Engineer: The target is a bacterial clan AA aspartic protease: MAGMGLVYAEIELVRGADVVLAQEGFIEPEQIRRCTVQALVDSGATMLAIPEIVRSQLELRKTREIEADLADGSSVSLDVVGPIEVRFQNRRTFVEAIVTPNSTTVLLGAIPMEGMDVLIDPKRQRLIVNPESPEIAKMMLM
The starting antibody Fv, numbered sequentially along each chain, is: VH: QVQLVQSGAEVKKPGASVKVSCKAFGYTFTDHLMHWVRQAPGQGLEWVGWILFLSGGTNYAQKFQGRVTMTRDTSISTAYMELSRLRSDDTAVYYCARGDYKEGAFDIWGQGTMVTVSS VL: DIQMTQSPSSVSASVGDRVTIACRASESISFLLNWYQQRPGKAPQLLIYAADNLLSGVPSRFSGSGSGTDFTLTINSLQPEDFATYYCQQNFITPYTFGGGTKLEIK

Here is the predicted structure of the unmutated complex.
């Protein structure tokens, strides 16, 4: 059965530049570009990763490039786009995303998960807000 | 035992508003999305938007942006959809549906609320 | 928006027949496609989620397949209760969209 052991979450992706423009009064809140997607929760990945359809729908601009090493030892250059506000339940965080060409999967990596203080519930195999701090994100300062 | 129960049929005039309720039974409501879907007579299904019980956060299809407001009352496990400035092509059955937590499919549906807009 | 195209729009079949319904997405949606059954006068009911996963309690004569843009619902050995309208739906990205429906009628 495809997807056994995988965790998906419905997350909202918001064009961060539009959020700022709306706050500054340059556009109306209804003009903020956003979408909701099913994302694979992958704590082994670092960044948010998005396919071209998401990049295009949000009209996200390249901010830089990164080199990614593939399993066969080769390298590929990937666009980094943003900023993107990621929202899950009552949590939100601003991140950049890598654009994965030839992919249809949105990956929710460790950076946005930590920024939102969300985690995988091992019993139910689903993403949840930190149950020890459900109203506000909590972080450890050492 | 899990079910969604909606308010009764409504007849409205053009320009009015309608508020449909959807009460949830038998599951933990706070971390599920509640979707609203409509179906005009003899037509297919059209997604209107969703609301999350936990936060009250919403997402509306662009077609309804500015005319639809979704709310909830967590104390009575009830979601609401209000559609304003009604016109005759808003005549439809309006369904609430729960999003399945794992893959987001609509696994539980209310019985539907017929909204008729006529002069 | 992702457009979902179902074919055929209607089909006539007899009890015991095998029926196949196709659904095509205008862009890849991976496997994030669901199938619903709607009997006349009733709310839709989920049959299959994530392209090929039968919801608990759905008879094994129903099956789904496909990924990317092309998906299929198959009903083996039709029963009288299977005469209904079937909808596919993508839930990859909002707005979530449904196919136009396939009405399955008794011949």
């Amino acid at each position: 059965m495809a997807g056994m052991g995988l965790v998906y979450a419905e997350i909202e992706l918001v064009r961060g530049a539009d959020v700022v423009l709306a706050q500054e009064g340059f556009i109306e809140p209804e003009q903020i570009r956003r979408c909701t997607v099913q994302a694979l929760v992958d704590s082994g990945a670092t960044m948010l990763a998005i396919p071209e359809i998401v990049r295009s729908q949000l009209e996200l601009r390249k901010t830089r490039e990164i080199e990614a090493d593939l399993a066969d030892g080769s390298s590929v250059s990937l666009d980094v786009v943003g900023p993107i506000e990621v929202r899950f339940q009552n949590r939100r965080t601003f991140v950049e995303a890598i654009v994965t060409p030839n992919s249809t999967t949105v990956l929710l990596g460790a950076i946005p998960m930590e920024g939102m203080d969300v985690l995988i519930d091992p019993k139910r195999q689903r993403l949840i807000v930190n149950p020890e701090s459900p109203e506000i994100a909590k972080m450890m300062l050492m | 035992q899990v079910q969604l129960v909606q308010s009764g049929a409504e007849v409205k005039k053009p320009g009015a508003s309608v508020k449909v309720s959807c009460k949830a039974f038998g599951y933990t409501f706070t971390d599920h999305l509640m979707h609203w879907v409509r179906q005009a007579p003899g037509q297919g299904l059209e997604w209107v938007g969703w609301i999350l019980f936990l936060s009250g956060g919403t997402n509306y299809a662009q077609k309804f942006q500015g005319r639809v407001t979704m709310t909830r009352d967590t104390s009575i496990s009830t979601a609401y959809m209000e559609l304003s400035r009604l016109r005759s092509d808003d005549t439809a059955v309006y369904y609430c549906a729960r999003g399945d937590y794992k893959e987001g499919a609509f696994d539980i549906w209310g019985q539907g609320t017929m909204v008729t807009v006529s002069s | 928006d992702i457009q979902m195209t179902q074919s055929p729009s209607s089909v006539s079949a007899s009890v015991g027949d095998r029926v196949t319904i196709a659904c095509r997405a205008s862009e890849s949606i991976s496997f994030l496609l669901n199938w619903y059954q709607q009997r006349p006068g009733k709310a839709p009911q989920l049959l299959i989620y994530a392209a090929d996963n039968l919801l608990s309690g759905v008879p094994s004569r129903f099956s789904g397949s496909g990924s990317g843009t092309d998906f299929t619902l198959t009903i083996n050995s039709l029963q009288p209760e299977d005469f209904a309208t079937y909808y596919c739906q993508q839930n990859f990205i909002t707005p979530y969209t449904f196919g136009g429906g396939t009405k399955l009628e008794i011949k």

Analyst: All structures and binding changes here are computed predictions, not measurements.

Engineer: What does light I93L do?

Analyst: It is computed to be unfavorable. Light Ile93, in CDR-L3, nestles against target Cys35, Val37 and Gln57, while the leucine variant has no reliable pose. Leucine is similarly hydrophobic, so the branching of the side chain probably matters.

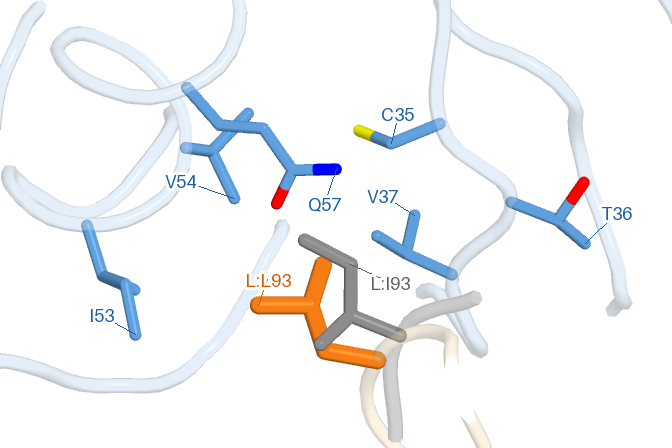
Light I93L near target Cys35, Val37 and Gln57, with the old side chain gray, the new one orange and target residues blue. Dashes in these pictures mark polar contacts in a single prediction; the description keeps to bonds found in a majority of the models.

Engineer: How about light N53L?

Analyst: Against the start, this is computed to be unfavorable. Light Asn53, in CDR-L2, only grazes target Met1, and the variant's placement is uncertain. So slight a contact does not explain the loss.

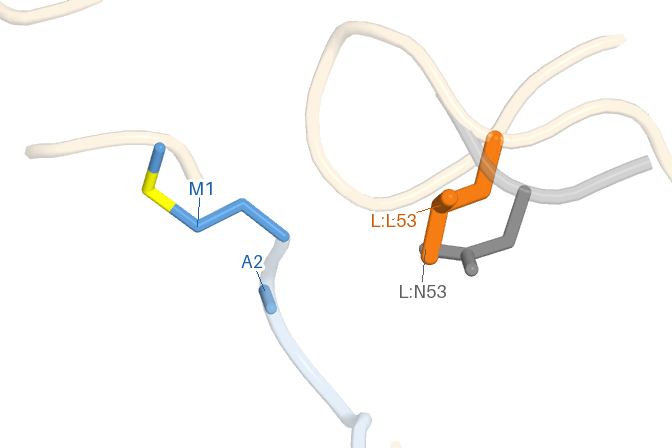
Light N53L beside target Met1 and Ala2.

Engineer: And light I93S?

Analyst: Serine is also computed to be unfavorable, with no dependable pose. It is probably too small and polar to replace isoleucine against target Cys35 and Val37. Together with the leucine result, that suggests a need for both bulk and shape.

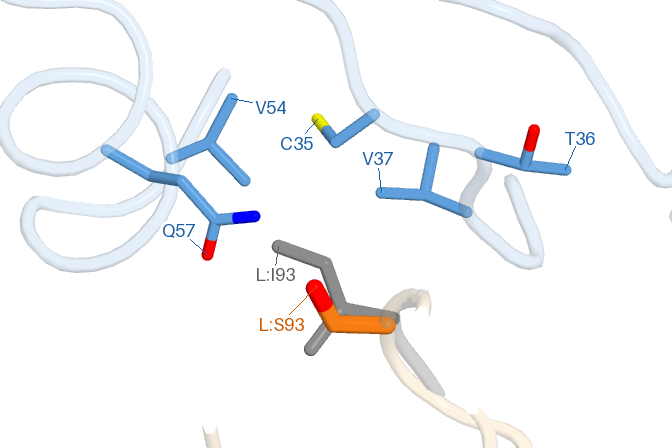
Light I93S laid onto the earlier design's pose, with target Cys35, Val37 and Gln57.

Engineer: What happens with heavy L33K plus light S30T?

Analyst: The pair is computed to be unfavorable, so the start remains the best design so far. Heavy Leu33, in CDR-H1, rests against target Glu10, and light Ser30, in CDR-L1, brushes target Thr104. Lysine could in principle pair with that glutamate, but no trustworthy pose supports this. Neither edit can be blamed alone.

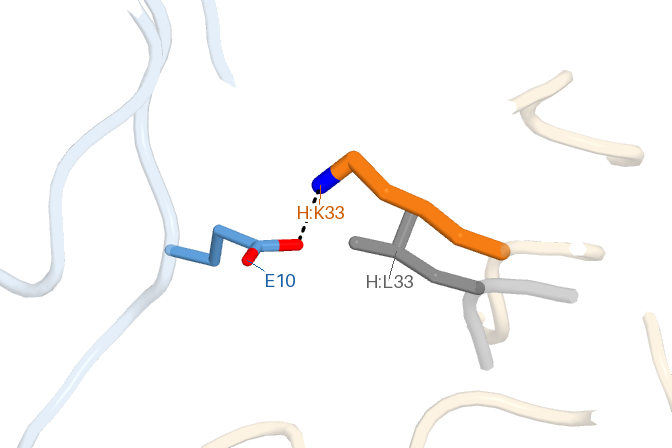
Heavy L33K beside target Glu10.

Engineer: What about light F31E?

Analyst: It is computed to be strongly favorable and is carried forward. Light Phe31, in CDR-L1, lies against target Tyr8, whereas the glutamate has no persistent contact in this variant. Elsewhere, light Phe92 gains packing with target Val106, and heavy Tyr101 loses its hydrogen bond to the backbone of target Leu127. A polar residue may suit this spot better, but the contacts hardly explain so large a gain.

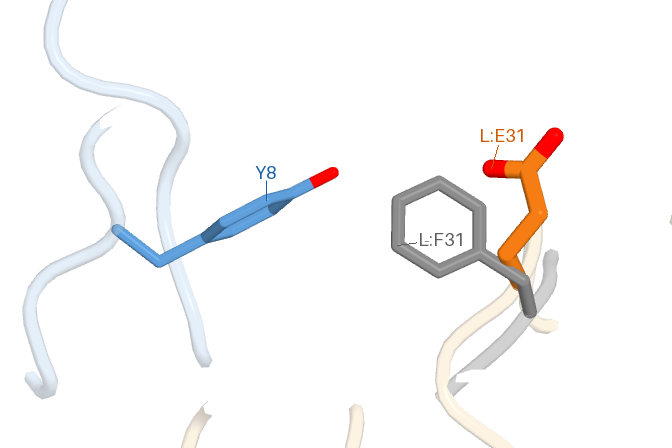
Light F31E beside target Tyr8.

Engineer: Suppose light E27W and light L55A are added.

Analyst: Together they are computed to be favorable, and both join the best design so far. At light position 27, in CDR-L1, glutamate and tryptophan each touch target Ile53, but the aromatic ring plausibly suits that hydrophobic side chain better. Light position 55, in CDR-L2, has no lasting contact before or after. Heavy Tyr101 now meets target Phe88 and hydrogen-bonds to target Gln89 and the Leu127 backbone. The two edits' contributions cannot be separated.

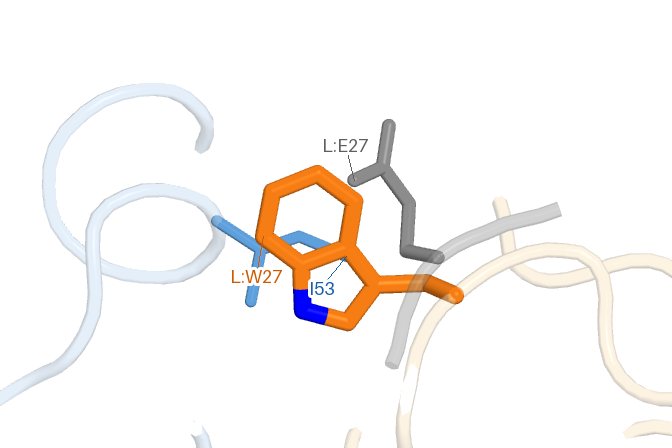
Light E27W beside target Ile53.

Engineer: How does light N91T with light T94Y fare?

Analyst: That variant is computed to be strongly unfavorable and cannot be placed with confidence. In CDR-L3, light Asn91 only skims target Gln38. Light Thr94, however, packs against target Thr36 and hydrogen-bonds to its backbone, while its own backbone also bonds to target Gln57. A bulky tyrosine might disrupt this close fit, though either edit could be responsible.

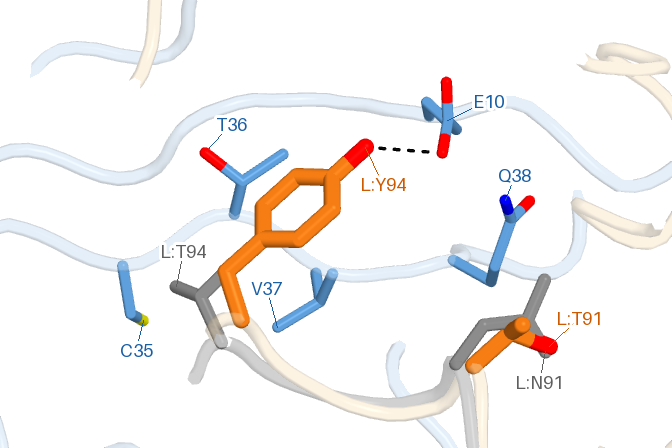
Light N91T and T94Y near target Glu10, Thr36 and Gln38.

Engineer: And heavy L33K with light F92N?

Analyst: These too are computed to be strongly unfavorable, leaving the pose unresolved. Light Phe92, in CDR-L3, pairs backbone to backbone with target Gln38 and covers target Ile53 and Val106. Asparagine would probably give up that hydrophobic packing. But heavy Leu33, against target Glu10, is also replaced, so the cause is ambiguous.

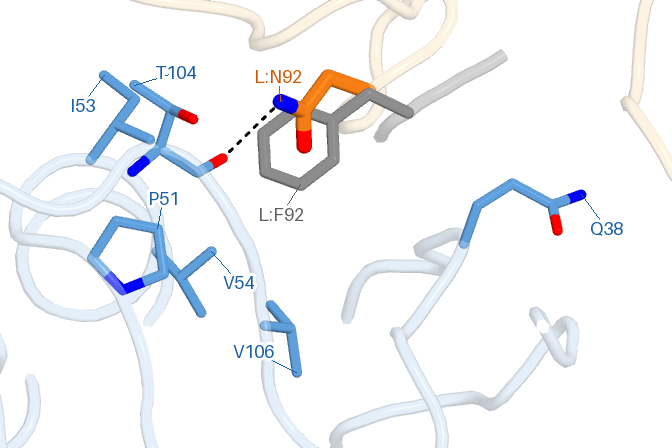
Light F92N near target Gln38, Ile53 and Val106.

Engineer: What comes of heavy L54S?

Analyst: The edit is computed to be unfavorable. Heavy Leu54, in CDR-H2, leans on target Gln89 and Asn90, while serine keeps no stable contact, presumably for lack of reach. Heavy Tyr101 also loses contacts with target Phe88, Gln89 and Leu127.

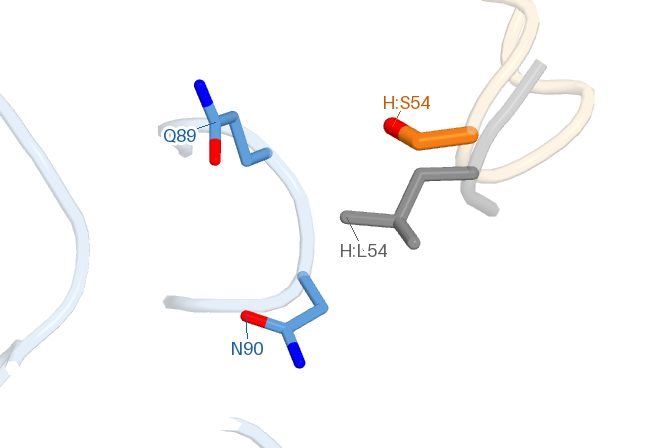
Heavy L54S beside target Gln89 and Asn90.

Engineer: What about light N91L?

Analyst: Leucine here is computed to be strongly unfavorable, and no convincing pose emerges. The asparagine's faint contact with target Gln38 does not account for that. It may instead help shape CDR-L3.

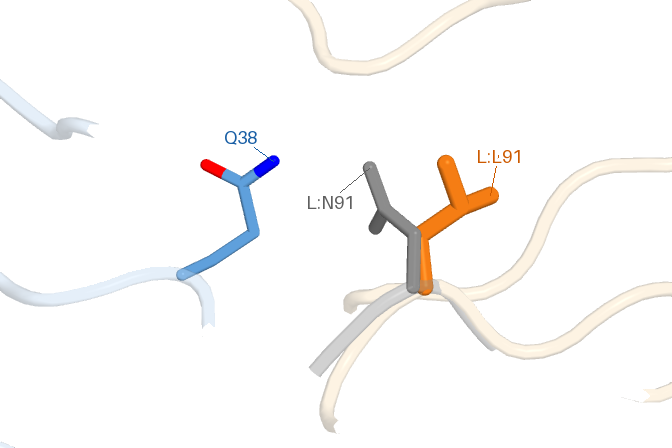
Light N91L beside target Gln38.

Engineer: How does light Y96Q compare?

Analyst: Against the best design so far, it is computed to be strongly unfavorable. Both residues hydrogen-bond from CDR-L3 to target Glu10, which suggests that the ring's bulk or rigidity matters beyond the bond. Heavy Tyr101 also loses its packing with target Phe88 and its hydrogen bonds to target Gln89 and the Leu127 backbone.

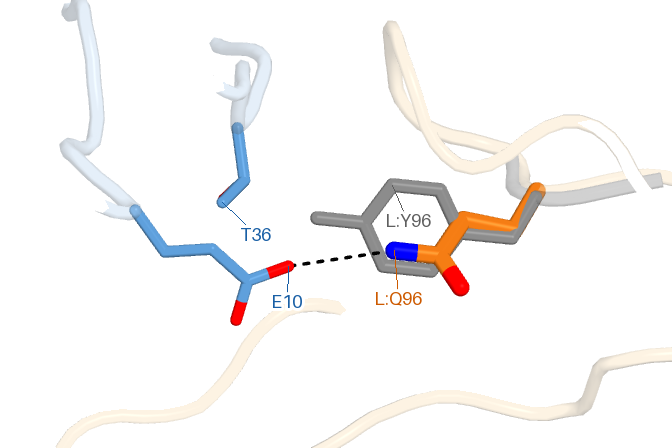
Light Y96Q near target Glu10 and Thr36.

Engineer: And heavy E103F?

Analyst: This is computed to be strongly favorable and gives the best design so far. Heavy Glu103, in CDR-H3, hydrogen-bonds through its backbone to target Gln38. Phenylalanine instead sits against target Tyr8, and that aromatic packing plausibly drives the gain. Heavy Asp31 also gains a backbone hydrogen bond to target Gln89. Heavy Tyr101 sheds contacts with target Phe88, Gln89 and Leu127 here too, so such losses alone probably do not explain the earlier setbacks.

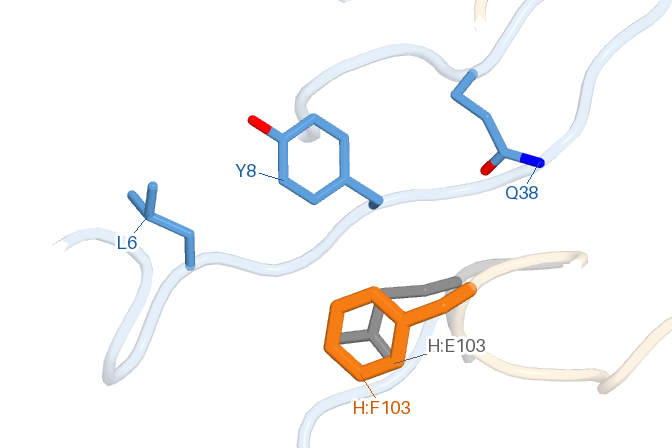
Heavy E103F near target Leu6, Tyr8 and Gln38.

Engineer: What does heavy S55L do?

Analyst: It is computed to be unfavorable. Heavy Ser55, in CDR-H2, scarcely reaches target Gln89, whereas leucine presses against target Asn90. The added packing brings no benefit, and the contacts do not show why.

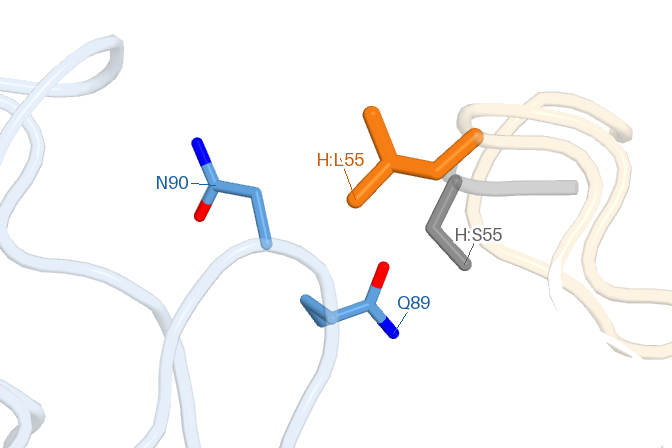
Heavy S55L beside target Gln89 and Asn90.

Engineer: How about light S28N?

Analyst: Its effect is computed to be about neutral, so serine stays. Both of these small polar residues hydrogen-bond to target Thr104 from CDR-L1 and pack against it.

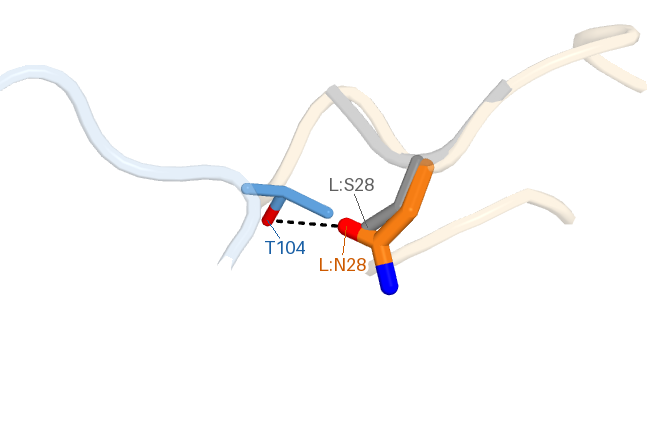
Light S28N beside target Thr104.

Engineer: Which design is best overall?

Analyst: The one carrying light F31E, E27W and L55A with heavy E103F. Its predicted binding is far better than the start's, with a confidently modelled interface in which light Glu31 now hydrogen-bonds to target Tyr8.
Its sequence is: VH: QVQLVQSGAEVKKPGASVKVSCKAFGYTFTDHLMHWVRQAPGQGLEWVGWILFLSGGTNYAQKFQGRVTMTRDTSISTAYMELSRLRSDDTAVYYCARGDYKFGAFDIWGQGTMVTVSS VL: DIQMTQSPSSVSASVGDRVTIACRASWSISELLNWYQQRPGKAPQLLIYAADNLASGVPSRFSGSGSGTDFTLTINSLQPEDFATYYCQQNFITPYTFGGGTKLEIK

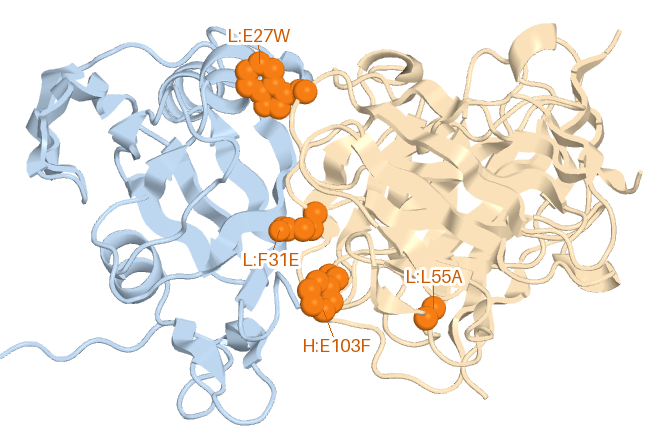
The whole final complex, with the target pale blue, the binder pale orange and side chains that differ from the start as orange spheres.

Engineer: What does this target want from a binder?

Analyst: The predictions favor preserving CDR-L3 along the target strand from Cys35 to Gln38. That means aromatic light Phe92 and compact light Thr94 pairing with its backbone, branched light Ile93 packing against it, and polar light Asn91 alongside. Light Tyr96 offers both a ring and a hydrogen bond at target Glu10.

Around target Tyr8, they favor an aromatic residue at heavy 103 and glutamate over phenylalanine at light 31. They also prefer leucine at heavy 54 against target Gln89 and Asn90, and accept serine or asparagine at light 28. Tryptophan at light 27 appears to suit target Ile53, though its support comes from a paired edit.

They argue against leucine or serine at light 93, glutamine at light 96, serine at heavy 54, and leucine in place of the lightly contacting polar residues at light 53, light 91 and heavy 55. Heavy L33K and light S30T, N91T, F92N and T94Y appear only in unfavorable pairs, so their individual costs remain uncertain.